The target is a DUF3019 domain-containing protein from Bowmanella yangjiangensis: MQVSPDTCVAINKGRTCYTHVSVVWQLPYQGDYCLFLEGSTDPLACWQNRRQGEWQFEFSSSTSTTLLLKQGNDTLLRREIQVNWVYESQRRKRNWRLF

The starting design is a 63-residue minibinder: GPPPDLSGLSPAEAAELEERLRKNHLEFNKEYQRYKGRDEEKLQRVIDEYAERYEAIVAEYAQ

A model of the two together, with the target as the first chain:
């Protein structure tokens, strides 16, 4: 499973991070598959009788989250989207705490 | 400086603020990914610019 980007960057730790994400997946067998964010009961997208798919969405989270491609209850592919923040760096002295 | 005071916002003002911050953050991530690992000086300018924009947006709603 290809996820672009696989990183969302927040200016300050603890803020909701927003990014557009593109997902491309392939499996060797046709089947019914759904894409989830881990911890959600609602799929982002589902495919019937497919062995590949693409999906674009707006990612919104304050913490790192895993994308899961499932067939029924079985997780077949997974990829983490990391939420990173920039303020451990050289900008700490400027008091970049905006919120 | 002290954090801005946003406690007096109406629901409409809070929704407006959140939407503006969300849009700023989406643009920031697009520019960040463009320069990350390619041009660290330009990346730092992107960080500075979007942090300043964020602060300015919040200041419009602060009391």
């Amino acid at each position: 499973m290809q996820v672009s980007p696989d990183t969302c960057v927040a200016i300050n730790k603890g803020r909701t991070c927003y990014t557009h994400v593109s997902v491309v997946w392939q499996l060797p067998y046709q089947g019914d598959y759904c894409l989830f964010l881990e911890g959600s009961t609602d799929p982002l997208a589902c495919w019937q009788n497919r062995r590949q798919g693409e999906w674009q969405f707006e990612f919104s989270s304050s913490t790192s989250t895993t994308l899961l491609l499932k067939q029924g209850n079985d997780t077949l592919l997974r990829r983490e989207i990391q939420v990173n923040w920039v303020y451990e760096s050289q900008r700490r002295k400027r008091n970049w705490r905006l919120f | 400086g002290p954090p801005p005071d946003l406690s007096g916002l109406s629901p409409a003002e809070a929704a407006e603020l959140e939407e503006r911050l969300r849009k700023n953050h989406l643009e920031f991530n697009k520019e960040y990914q463009r320069y990350k690992g390619r041009d660290e000086e330009k990346l730092q300018r992107v960080i500075d610019e979007y942090a300043e924009r964020y602060e300015a947006i919040v200041a419009e709603y602060a009391q």

The site centers on target strands that carry V9, Y18, T19, H20 and E58, bordered by loops that include I11 and V86. The binder lays its first helix across the strands, while its second helix meets the loops. Every structure here, and every gain, loss or tie, is a computational estimate rather than a measurement. Each candidate is made from the best design so far, called the parent, and compared with it.

The first candidate changes D to N at position 5, a binder loop residue with no lasting target contact. After this edit, the binder is predicted to bind as before. N5 also stays clear of the target, so the lost charge appears unimportant.

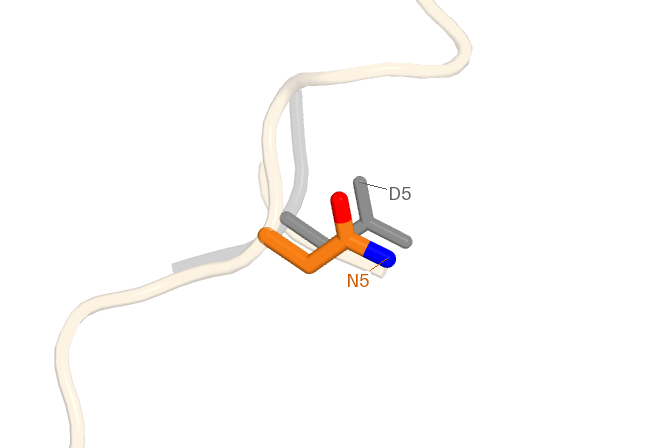
D to N at position 5, with no target residue near enough to draw; close-ups show old side chains in gray, new ones in orange and target residues in blue. The close-ups each come from a single predicted structure, whose polar contacts are dashed; the text counts only contacts that most of the models share.

The next candidate changes Q to T at position 33, in the first helix, where Q rests against target P5 and hydrogen-bonds to the backbone of target T7. Its predicted binding is inferior to the parent's. T33 keeps neither contact and the binder shifts, probably because threonine is too short to reach the strand.

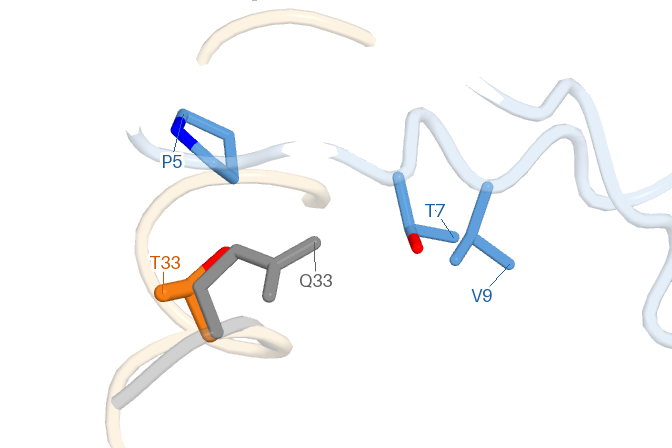
Q to T at position 33, with target P5, T7 and V9.

Two edits come together: R to L at position 22 and Y to L at position 54. In the first helix, R22 lies against target Y18 and forms a salt bridge with target E58; in the second, Y54 touches and hydrogen-bonds to target R15. The predicted verdict is greatly reduced binding, with no reliable placement of the binder. Leucine can supply neither polar interaction, but the two effects cannot be separated.

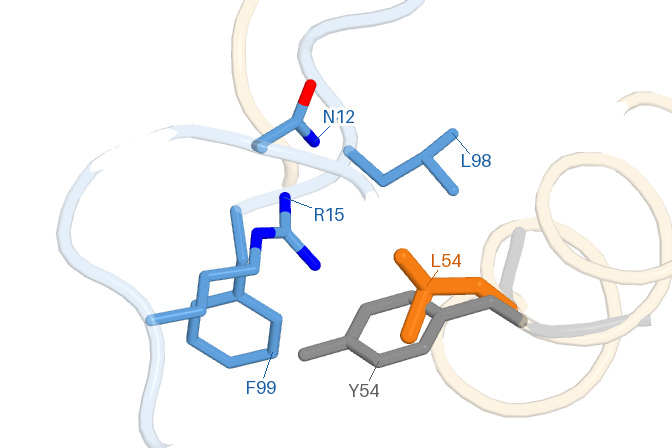
Y to L at position 54, overlaid on the parent's pose, with target N12, R15, L98 and F99.

Another pair changes L to H at position 26 and Y to M at position 54. L26 nestles among target Y18, T19, H20 and E58, while Y54 meets target R15. Here the edits sharply lower predicted binding, and no convincing complex emerges. A polar ring may fit poorly in the leucine's place, though this pair alone cannot show which edit matters.

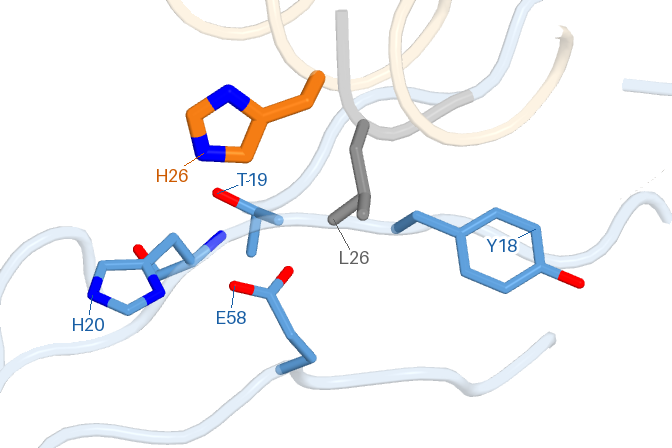
L to H at position 26, with target Y18, T19, H20 and E58.

Y to W at position 50 enlarges a second-helix residue that only grazes target I11. Judged against the parent, it confers no appreciable change in predicted binding. W50 packs against target I11 and binder E55 gains a salt bridge to target R94, but binder Y54 no longer packs against target R15. The gains and loss may offset each other.

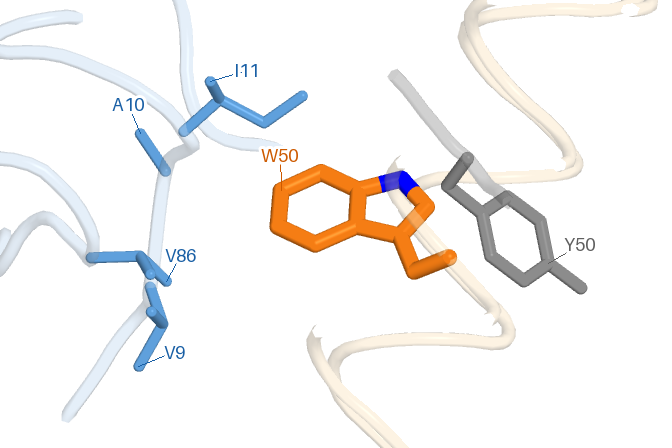
Y to W at position 50, with target V9, A10, I11 and V86.

R to F at position 22 replaces the arginine that meets target Y18 and E58. The expected consequence for complex formation is a large loss. F22 touches target Y18, T19 and E58 but cannot form the salt bridge. The binder shifts, loosening the packing of its L26 and breaking the hydrogen bond from its N29 to the backbone of target Y18. An aromatic ring seems a poor substitute for positive charge beside a glutamate.

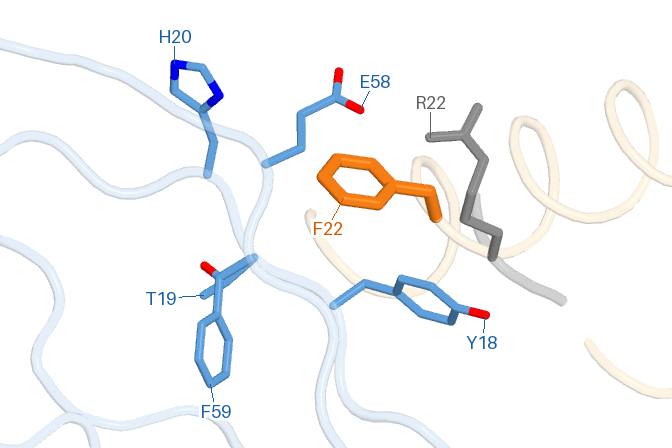
R to F at position 22, with target Y18, T19, H20, E58 and F59.

The next candidate combines R to N at position 22, the partner of target E58, with I to S at position 47, a second-helix residue resting on target V86. After these edits, the binder is expected to bind far more loosely, and its position becomes uncertain. Loss of the charge fits the earlier results at 22, although removing a hydrophobic contact at 47 may contribute.

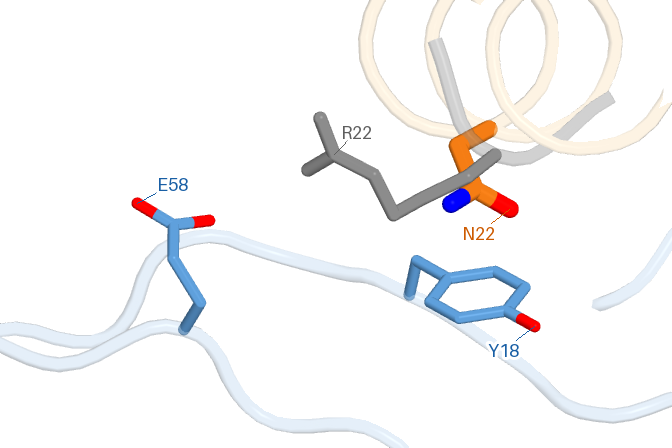
R to N at position 22, with target Y18 and E58.

Y to M at position 32 accompanies Q to W at position 44. Y32 touches target V9 and V86, while Q44 hydrogen-bonds to target Q90 and lies against target R91. Predicted binding is essentially indistinguishable from the parent's. In a shifted pose, M32 retains target V9 and W44 meets target Y87 and R94. This edge of the interface appears to accept alternative packing.

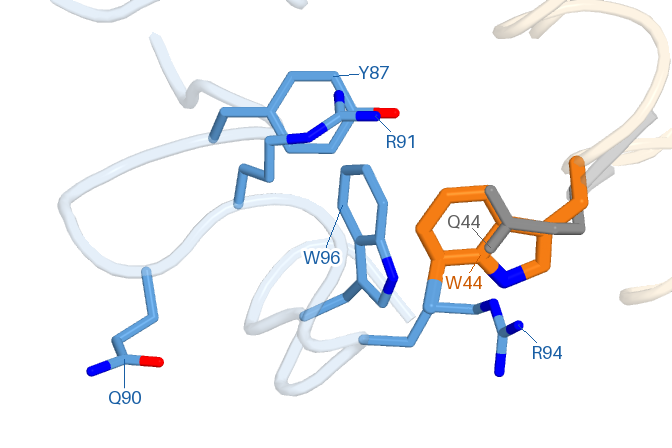
Q to W at position 44, with target Y87, Q90, R91, R94 and W96.

L to V at position 6 is paired with F to V at position 28. L6 is a loop residue without a lasting target contact, whereas F28, in the first helix, covers target V9 and I11. The computed verdict is much weaker binding. Neither valine engages the target, and the binder shifts. Uncovering the hydrophobic patch is the likelier cause, though the loop edit cannot be excluded.

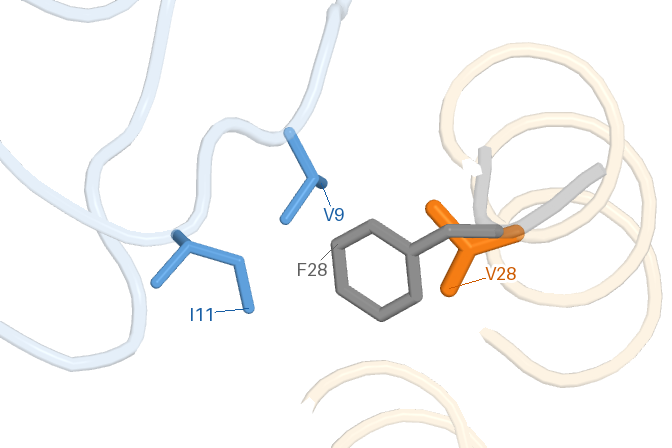
F to V at position 28, with target V9 and I11.

L to W at position 26 alters the residue seated among target Y18, T19, H20 and E58. Here the edit steeply lowers predicted binding, leaving no dependable pose. Tryptophan is hydrophobic too, so its shape and bulk are the probable obstacles.

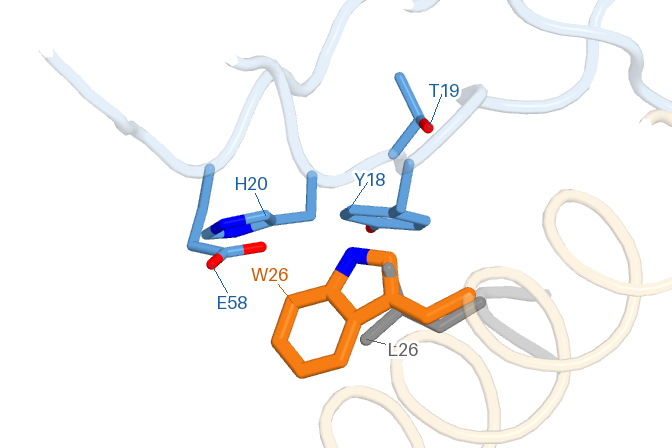
L to W at position 26, with target Y18, T19, H20 and E58.

The next candidate changes E to D at position 18 and D to L at position 48. Binder E18 hydrogen-bonds to target Y18, and D48 forms a salt bridge with target R91. Relative to the parent, the pair confers little change in predicted binding. D18 loses its contact, and L48 merely brushes target R91 and W96. These peripheral polar interactions seem dispensable, perhaps because water competes for them.

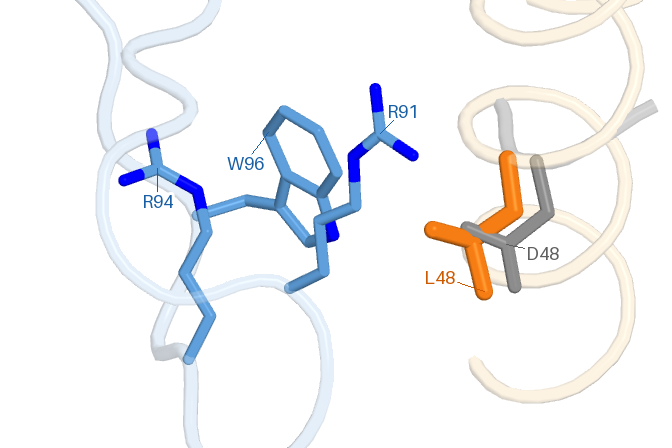
D to L at position 48, with target R91, R94 and W96.

Y to M at position 54 now appears alone, replacing the partner of target R15. The predicted consequence for complex formation is a gain, and this candidate becomes the parent. M54 packs against target F99, plausibly because its flexible, nonpolar chain adapts well to the ring. Binder Y50 settles on target I11 and binder Q33 adds a hydrogen bond to target T7, while binder E18 loses its own. The result also points to L to H at position 26 as the source of the earlier pair's loss.

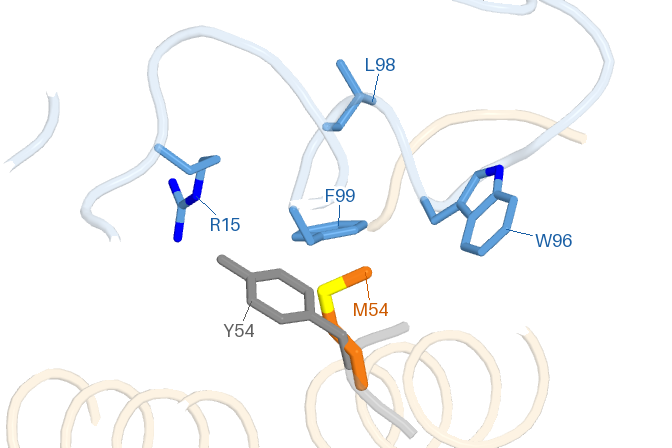
Y to M at position 54, with target R15, W96, L98 and F99.

H to K at position 25 comes with Q to H at position 33. H25, in the first helix, hydrogen-bonds to the backbone of target V9 and touches target A10, C17 and Y18; Q33 engages target P5 and T7. After these edits, the binder is predicted to bind more tightly, and both are carried forward alongside M54. K25 hydrogen-bonds to the backbone of target T16 and packs against target Y18 and F99. H33 preserves the contact with target P5 and the bond to the T7 backbone, and binder P3 gains target W96. Lysine's reach may help, but neither edit can be credited separately.

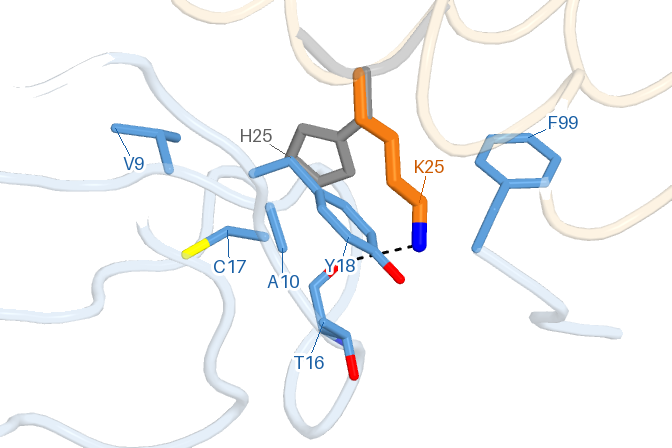
H to K at position 25, with target V9, A10, T16, C17, Y18 and F99.

E to D at position 27, which has no lasting target contact, joins F to Y at position 28, over target V9 and I11. Predicted binding is far inferior to that of the new parent, and the binder finds no clear placement. Aspartate may weaken the helix, or tyrosine may disturb the hydrophobic contact.

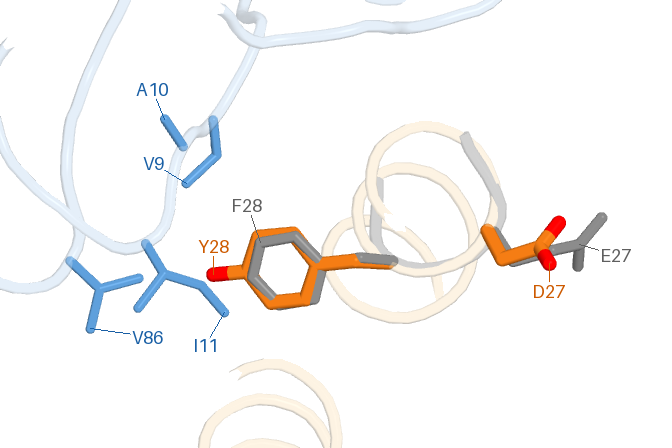
F to Y at position 28 and E to D at position 27, overlaid on the parent's pose, with target V9, A10, I11 and V86.

F to Y at position 28 by itself adds just a hydroxyl to the ring covering target V9 and I11. The predicted verdict is severely reduced binding, again without a reliable pose. This edit is therefore enough to account for the preceding loss. The hydroxyl probably lacks room or a hydrogen-bond partner.

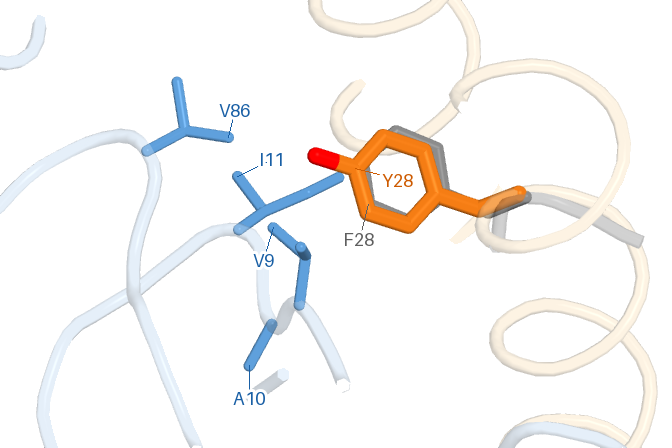
F to Y at position 28, overlaid on the parent's pose, with target V9, A10, I11 and V86.

F to Y at position 28 is then combined with Y to S at position 50, which in this parent only skims target I11. Here the edits greatly lower predicted binding, and the complex remains poorly defined. Shrinking the nearby side chain evidently does not compensate for the tyrosine at 28.

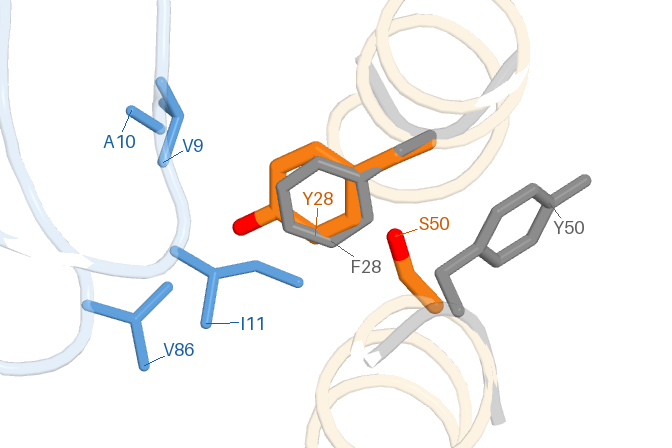
F to Y at position 28 and Y to S at position 50, overlaid on the parent's pose, with target V9, A10, I11 and V86.

The next pair is K to L at position 25 and N to Q at position 29. K25 meets target T16, Y18 and F99, while N29 hydrogen-bonds to the backbones of both target V9 and Y18. Compared with the parent, the pair confers much diminished binding in the prediction. L25 retains only its packing against target Y18, and Q29 keeps the bond to target V9 but not to Y18. Leucine has no side-chain donor and glutamine may be too long to bridge the strands, so either could be responsible.

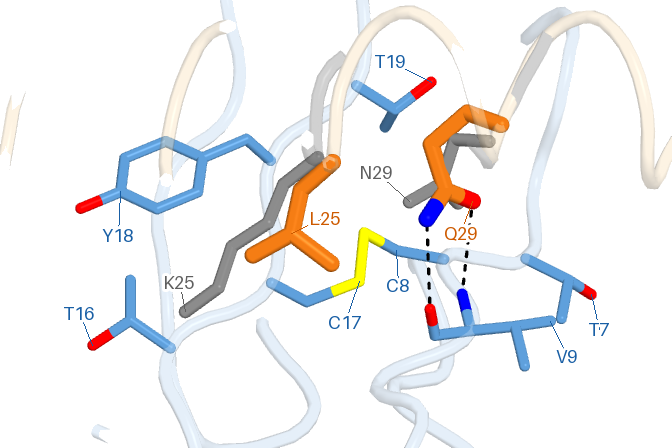
N to Q at position 29 and K to L at position 25, with target T7, C8, V9, T16, C17, Y18 and T19.

K to L at position 23 changes a first-helix residue with no lasting target contact. The expected effect on complex formation is negligible, and the parent stands. L23 also fails to engage the target, so its added hydrophobicity presumably goes unused.

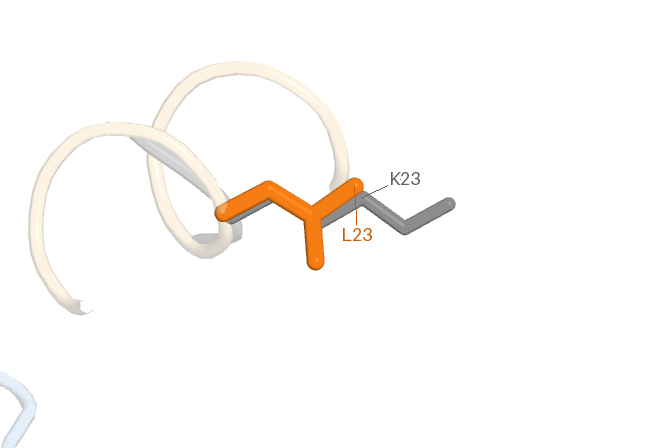
K to L at position 23, with no target residue near enough to draw.

The best design carries Y to M at position 54, H to K at position 25 and Q to H at position 33. It has a confidently modelled interface and is predicted to bind far better than the start: GPPPDLSGLSPAEAAELEERLRKNKLEFNKEYHRYKGRDEEKLQRVIDEYAERMEAIVAEYAQ

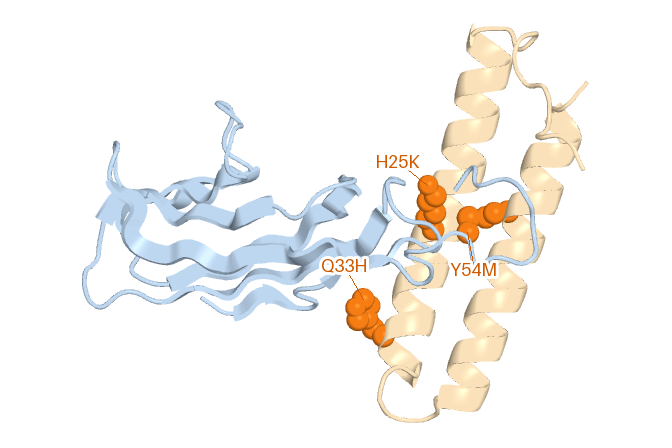
The final complex, with the target in pale blue, the binder in pale orange and the side chains that differ from the start as orange spheres.

For this target, the predictions favor a first helix closely matched to the strands. That means a positively charged arginine at binder position 22 beside target E58, a leucine at 26 among target Y18, T19 and H20, and a phenylalanine at 28 over target V9 and I11. They also favor side chains that reach the target backbone: lysine at 25, asparagine at 29, and histidine or glutamine at 33, though the evidence for 25 and 29 comes only from paired edits. On the second helix, methionine at 54 is preferred to tyrosine and packs against target I11 and F99.

The predictions argue against losing the charge at 22, placing histidine or tryptophan at 26, shrinking or hydroxylating the ring at 28, and using a short side chain at 33. Binder positions 5, 18, 23, 32, 44, 48 and 50 appear to leave more freedom.